Mutations in a minibinder against a DUF2524 family protein

The target was a DUF2524 family protein from a Syntrophomonadaceae bacterium.

Target sequence: MTVKSRYQKLNQQLYHSSQEAIRTAQQAHNAVTQAQSSLLPQEIQYAEHKVCEALSYLRQVQDQLQNQDIAPEIRQSLKQEESRLMQEYELF

Starting binder sequence: QIEVDSPEELYAIAFIAKEEAERLYARGERARLRFRFRLRGRTVTLTIEPGDDGRTPRVRMRLEPN

Predicted starting complex, target first:
Amino acid sequence: MTVKSRYQKLNQQLYHSSQEAIRTAQQAHNAVTQAQSSLLPQEIQYAEHKVCEALSYLRQVQDQLQNQDIAPEIRQSLKQEESRLMQEYELF
Amino acid sequence: QIEVDSPEELYAIAFIAKEEAERLYARGERARLRFRFRLRGRTVTLTIEPGDDGRTPRVRMRLEPN
Repeated sequence: MTVKSRYQKLNQQLYHSSQEAIRTAQQAHNAVTQAQSSLLPQEIQYAEHKVCEALSYLRQVQDQLQNQDIAPEIRQSLKQEESRLMQEYELF
Repeated sequence: QIEVDSPEELYAIAFIAKEEAERLYARGERARLRFRFRLRGRTVTLTIEPGDDGRTPRVRMRLEPN
């Protein structure tokens, strides 16, 4: 396996992790929407938990990308999801 | 504008407002309700409107930009 091939494999793995982090953020958004609709304490607590998990994962993936040359669209999407979740977290 | 000290107080008031909206919609009223809260120096807007069946309230909360 060449150095170029290892670099390409790492970028593909980071792309997949970024996609998973974005999907996790969407699940957290859905939990927030459900909690705001029902206003049930258990659903509010679950939504807070999902937001915290998604934020932690987004930050972890962004740290892994910090030293990599990866598509600007992926970085932008991760920052947008983080910003959105941070705003939602202020309501917990 | 309603001053709240915590998100828990916000949710408690929102739940009461949703229950009032349920009673209004059960009578056939379709009024759209809007409340503004102050929470930790921020403004939160709560909107309640009739859902698809005209009886179930649809609740939305938005944290307004500074």

All structures and changes in binding described here were predicted by computation, and none was measured.

1. The double mutant A14L/F15R was disfavored by the calculation relative to its parent, the starting design. In the binder's first helix, Ala14 had rested against target Leu39, while Phe15 had only grazed that residue. The mutant could not be placed reliably on the target. Leucine may have crowded a site that suited a methyl group, but this comparison did not separate the two mutations.

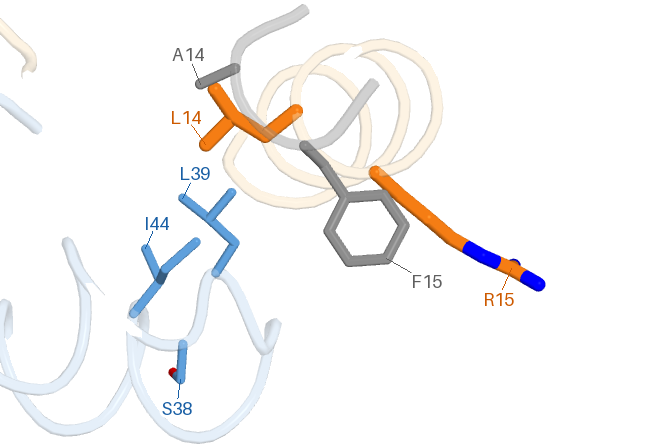
A14L and F15R beside target Ser38, Leu39 and Ile44, with old side chains in gray, new ones in orange and target residues in blue. Throughout, dashed lines are the polar contacts of just the one model drawn; some don't hold up in repeat predictions, and the text doesn't count them.

2. With A14W and V59N, predicted affinity fell. Binder Val59, on the third strand, had lightly touched target Gln36, Ser37 and Leu39, the last of which was also Ala14's partner. No dependable binding geometry emerged. Either the bulk of the indole or a polar amide near the target's leucine could have been responsible.

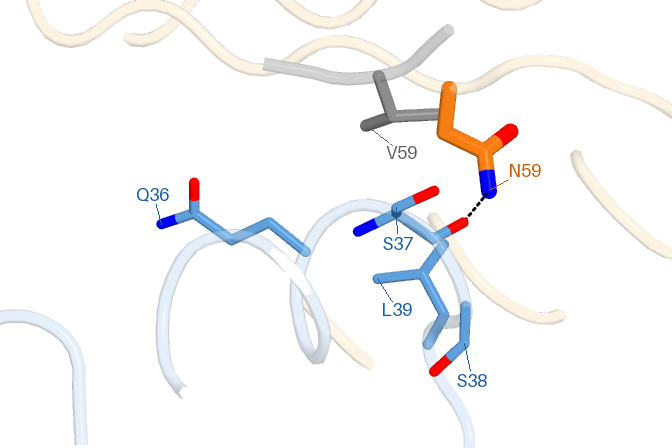
V59N with target Gln36, Ser37, Ser38 and Leu39.

3. Combining L10I and L39N left predicted affinity about the same. Binder Leu10 had brushed target Leu91, and the binder's own Leu39, on the first strand, had brushed target Glu90 and Leu91. Neither replacement held a steady contact, suggesting that these light touches mattered little. Elsewhere, binder Arg42 gained packing against Glu90, while Met61 lost its packing against target Gln36. The parent was kept.

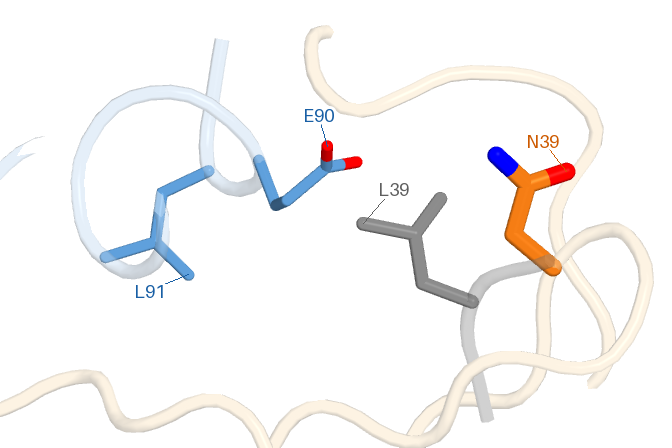
The binder mutation L39N near target Glu90 and Leu91.

4. R42M was neither favored nor disfavored by the calculation. Arg42, on the binder's second strand, had formed a salt bridge with target Glu90, and methionine packed against that glutamate instead. The new packing may have offset the lost charge pair, or the pair may have contributed little. The mutation was not carried forward.

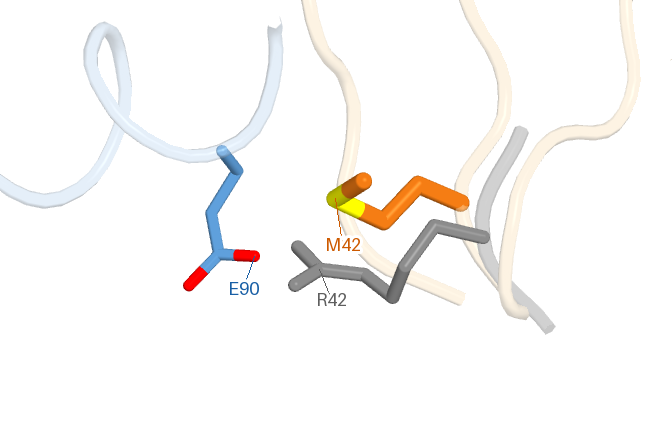
R42M beside target Glu90.

5. Y11V lowered predicted affinity. From the binder's first helix, Tyr11 had packed against target Ile44 and hydrogen-bonded to the backbone of target Leu91. Valine has neither the reach of the ring nor its hydroxyl, and its branched shape is less suited to a helix. These were plausible causes, although the mutant's position was too uncertain to confirm them.

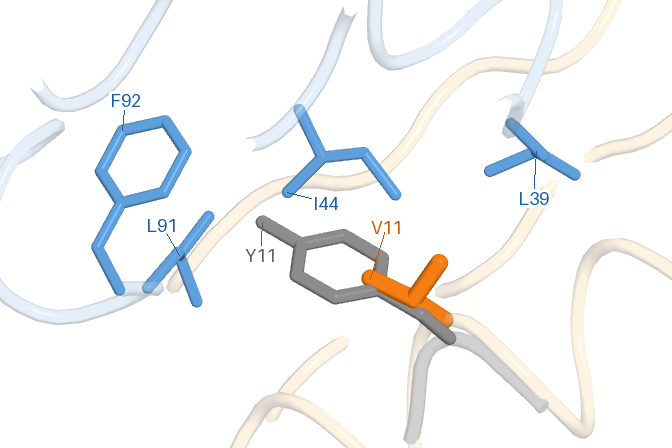
Y11V laid onto the parent's pose, with target Leu39, Ile44, Leu91 and Phe92.

6. The calculation disfavored V44M together with M61H. On the binder's second and third strands, Val44 had lain against target Leu91 and Met61 against target Gln36. The mutant gave no trustworthy complex. A longer chain at 44 or a more rigid, polar one at 61 might have disturbed the fit of the sheet against the target's helices.

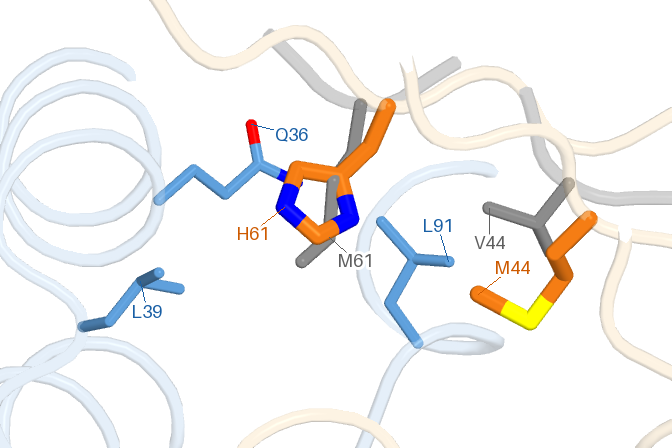
V44M and M61H with target Gln36, Leu39 and Leu91.

7. Predicted affinity fell with K18P. Binder Lys18 had donated a hydrogen bond to the backbone of target Ser37 and leaned on target Leu39. Proline cannot donate such a bond and tends to distort helices, so the cost may have involved the binder's first helix as well as the contact. The model did not settle on a bound arrangement.

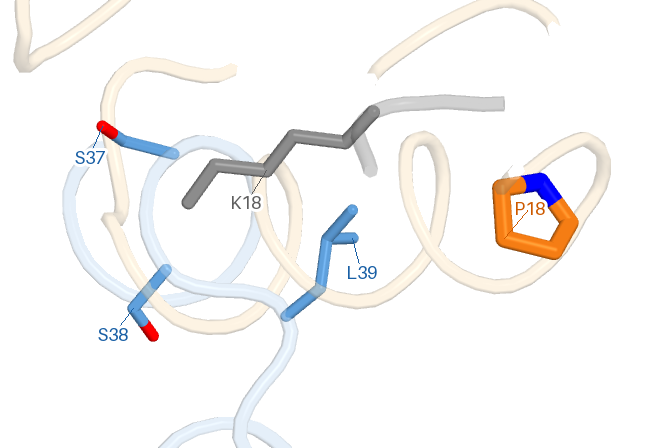
K18P superimposed on the parent's pose, beside target Ser37, Ser38 and Leu39.

8. F15R alone raised predicted affinity. Where binder Phe15 had scarcely reached target Leu39, arginine packed against it and hydrogen-bonded to its backbone. Leu39 lies in a loop, where backbone groups are often free to take a partner, and a long side chain with a donor at its tip appeared to suit it. The result also pointed to A14L as the liability in the first mutant. The F15R mutant became the parent.

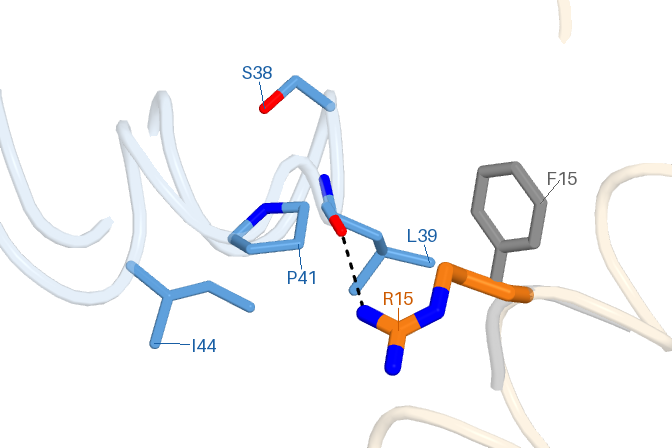
F15R with target Ser38, Leu39, Pro41 and Ile44.

9. On this parent, M61W made no appreciable difference to predicted affinity. Tryptophan preserved the contact that binder Met61 had made with target Gln36 and extended to target Leu39. The site evidently had room for a large ring, but the added contact brought no clear benefit, and the parent retained methionine.

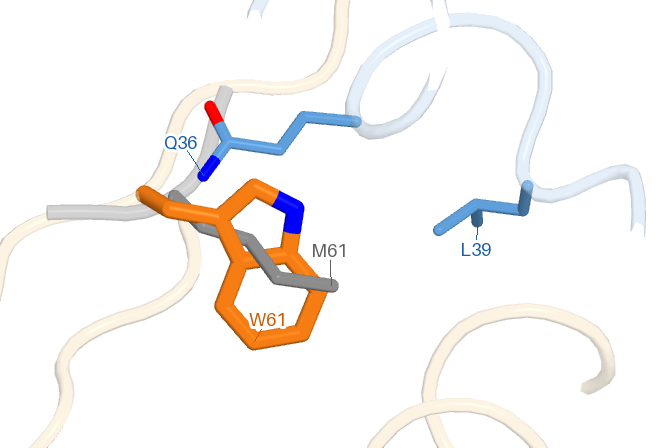
M61W beside target Gln36 and Leu39.

10. The pair L39R and M61F was disfavored by the calculation. Binder Leu39 had made glancing contact with target Glu90 and Leu91, and Met61 had packed against target Gln36. An arginine might in principle have paired with Glu90, but no reliable structure was obtained to show this. The contacts did not reveal which mutation caused the loss.

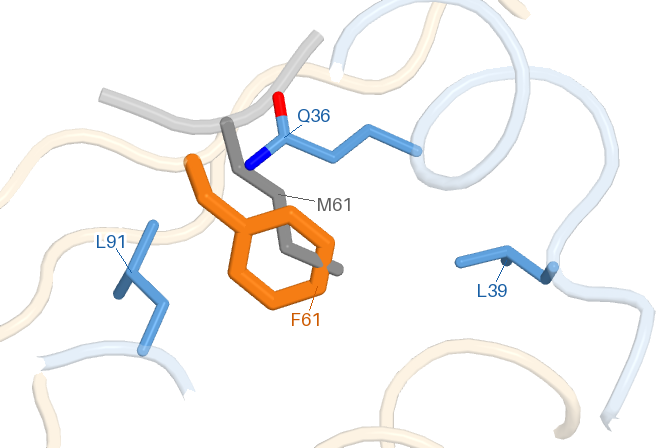
M61F with target Gln36, Leu39 and Leu91.

11. When A14L accompanied M61F, predicted affinity fell sharply. The mutations replaced binder side chains that had touched target Leu39 and Gln36, respectively, and the mutant's placement was uncertain. Each had already appeared in a disfavored pair. Crowding at position 14 was again a reasonable inference, though phenylalanine may have added to the cost.

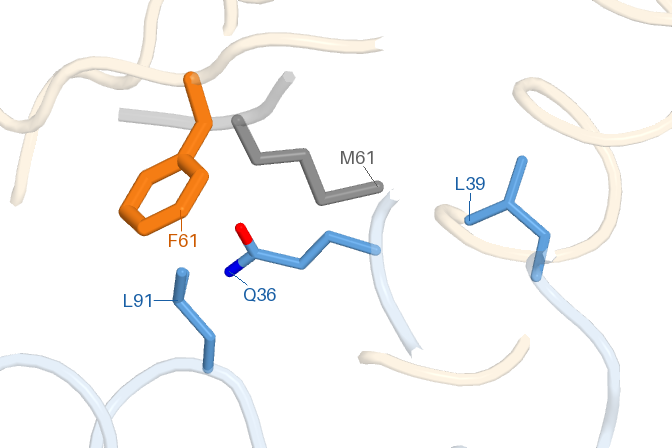
M61F laid onto the parent's pose, near target Gln36, Leu39 and Leu91.

12. The single mutation A14Q was strongly disfavored by the calculation. It exchanged the binder's methyl group against target Leu39 for a longer, polar side chain, and no credible complex was found. Leucine, tryptophan and glutamine at this position had now all occurred in disfavored mutants. They differ in chemistry but all exceed alanine in size, which suggested a shortage of space, although only glutamine was tested alone.

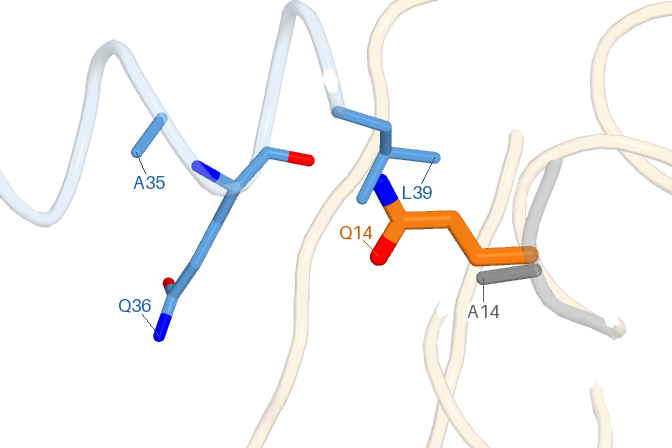
A14Q superimposed on the parent's pose, with target Ala35, Gln36 and Leu39.

13. Y11I brought a large fall in predicted affinity. As with valine, the mutant could not be positioned with confidence. Isoleucine offered a little more hydrophobic surface, yet it presumably still could not span target Ile44 and the Leu91 backbone as binder Tyr11 had. Hydrophobic character alone seemed insufficient here.

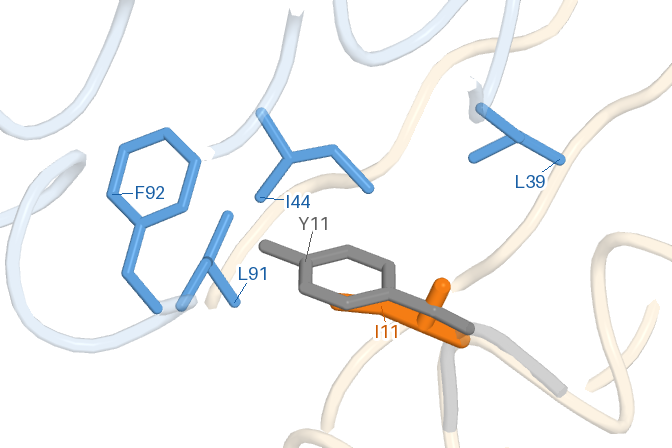
Y11I with target Leu39, Ile44, Leu91 and Phe92.

14. With F37L and M61W together, predicted affinity rose sharply. Binder Trp61 packed against target Gln36, Leu39 and Leu91, and its backbone hydrogen-bonded to Gln36. Nearby, binder Arg60 gained a hydrogen bond to target Ser37 and Leu63 gained packing against Leu91, while Lys18 lost a bond to the backbone of target Ser38. Position 37, on the binder's first strand, had no steady target contact before or after. Since M61W alone had been neutral, the smaller leucine probably acted indirectly, perhaps by letting the tryptophan and its strand settle differently. F37L was not tested alone, and both mutations passed into the new parent.

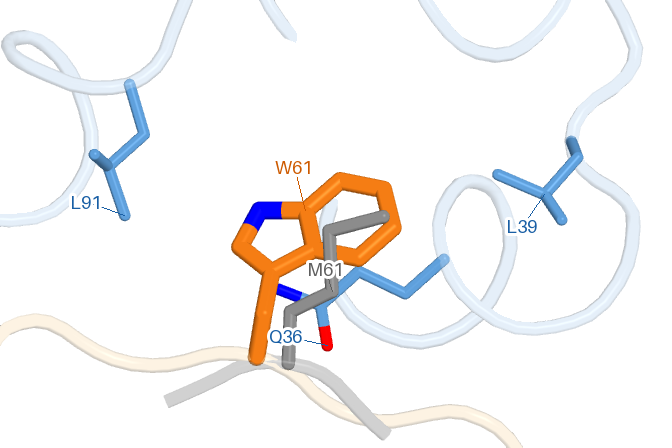
M61W with target Gln36, Leu39 and Leu91.

15. The calculation strongly disfavored L10F combined with K18E. Binder Leu10 had only skimmed target Leu91, whereas Lys18 had bonded to the backbone of target Ser37 and packed against target Leu39. A glutamate carboxylate cannot donate a hydrogen bond to a carbonyl, and phenylalanine may have crowded the binder's helix. With no dependable model of the complex, the two effects remained unresolved.

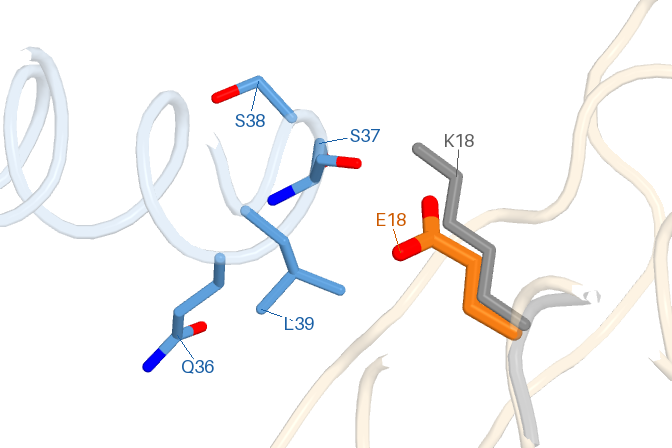
K18E laid onto the parent's pose, with target Gln36, Ser37, Ser38 and Leu39.

16. L63I caused predicted affinity to fall steeply. On the binder's third strand, Leu63 had packed against target Gln87, Glu90 and Leu91. Isoleucine kept the latter two contacts but lost Gln87, and the bond from binder Arg60 to target Ser37 also disappeared. Moving the branch closer to the backbone apparently spoiled the fit along the target's helix, even with no change in volume.

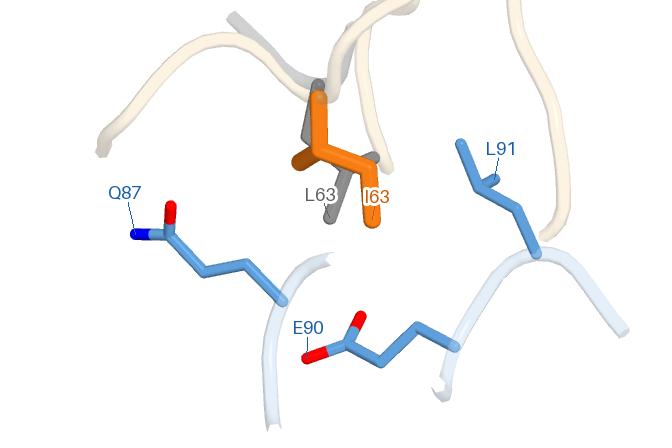
L63I beside target Gln87, Glu90 and Leu91.

17. The L39Y/R42H mutant was heavily disfavored by the calculation. Binder Tyr39 packed against target Leu91 and hydrogen-bonded to the backbone of target Glu90, but His42 made only slight contact with Glu90 in place of the salt bridge. Binder Val44 lost its packing against Leu91, Arg60 lost its bond to target Ser37, and Trp61 traded the bond from its own backbone for one to the backbone of target Gln36. Because R42M had been tolerated in the starting design, these wider changes may have mattered more than the missing charge.

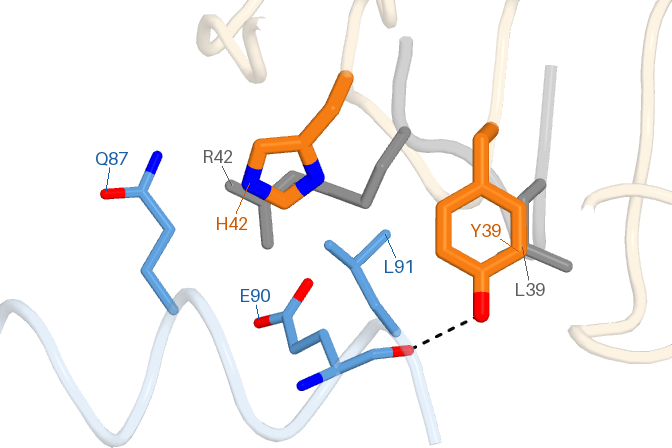
L39Y and R42H with target Gln87, Glu90 and Leu91.

18. For R40A with L63H, predicted affinity fell far below the parent's. Arg40, in a binder loop, had lightly touched target Glu90 and Phe92, and alanine made no lasting contact. His63 still packed against target Gln87 and Leu91, but met Glu90 through a hydrogen bond instead of packing. The bond from binder Arg60 to target Ser37 was again lost. A polar ring may have suited this patch poorly, though R40A could have shared the blame.

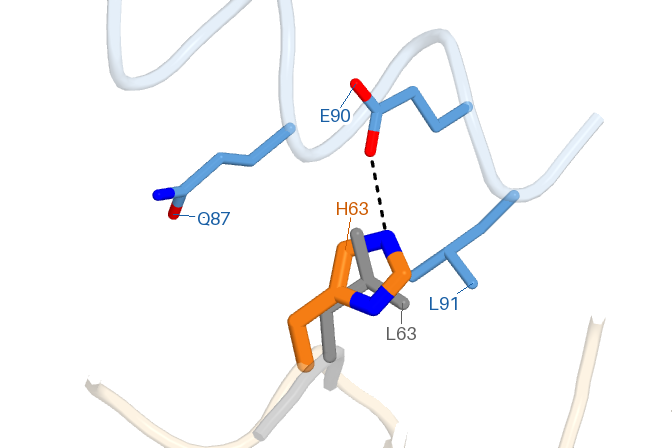
L63H near target Gln87, Glu90 and Leu91.

19. L10I together with L63F was favored by the calculation. Binder Phe63 kept the packing against target Gln87, Glu90 and Leu91, while Ile10, like leucine, only grazed Leu91. Binder Val59 gained packing against target Ser37 and bonded to it through its own backbone, whereas Tyr11 lost its hydrogen bond to the Leu91 backbone. The broad nonpolar ring may have seated the third strand more closely, but neither mutation was tested alone. Both were retained.

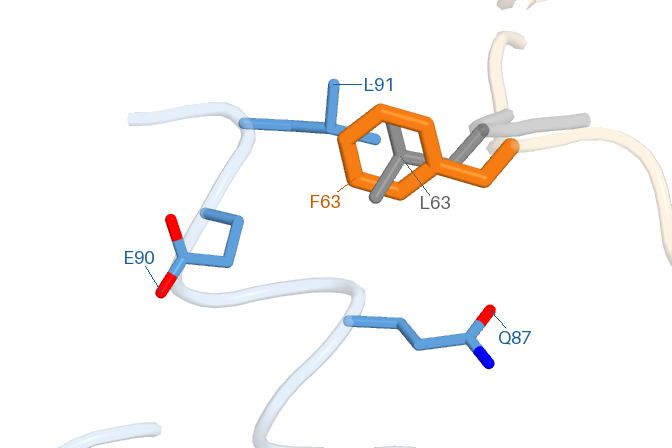
L63F with target Gln87, Glu90 and Leu91.

The best design carried L10I, F15R, F37L, M61W and L63F. Its predicted affinity was far above that of the starting design, and its interface was modelled with confidence.

Final binder sequence: QIEVDSPEEIYAIARIAKEEAERLYARGERARLRFRLRLRGRTVTLTIEPGDDGRTPRVRWRFEPN

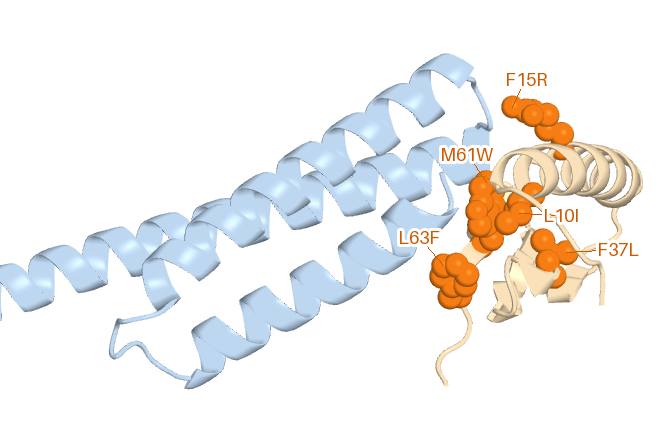
The whole final complex, with the target in pale blue, the binder in pale orange and the side chains that differ from the start as orange spheres.

The predictions favored a binder that covered target Leu39 and Leu91 and made hydrogen bonds along the stretch from Gln36 to Leu39. On the binder's helix, this meant a small alanine at 14 against Leu39, with long donors, Arg15 and Lys18, reaching the backbone of target Leu39 and Ser37. Tyrosine was preferred at 11, perhaps chiefly for its packing against target Ile44, since the final design did without its hydrogen bond. Pro7, which was never varied, lay against target Leu91 and Phe92.

On the binder's sheet, the predictions favored tryptophan at 61, bridging target Gln36, Leu39 and Leu91, when leucine occupied binder position 37. Position 63 was best served by a nonpolar side chain that reached target Gln87 as well as Glu90 and Leu91, as leucine and phenylalanine did. Val44 added packing against Leu91, while Val59 and Arg60 ended with hydrogen bonds to target Ser37 and Gln36, respectively, and Arg60 also rested on target Thr33. The salt bridge from binder Arg42 appeared replaceable, at least in the starting design.

The calculation disfavored mutants with larger residues at binder position 14, valine or isoleucine at 11, proline or glutamate at 18, histidine or phenylalanine at 61, and isoleucine or histidine at 63. Several of these occurred only alongside another mutation, so the firmest cases for avoidance were A14Q, Y11V, Y11I, K18P and L63I.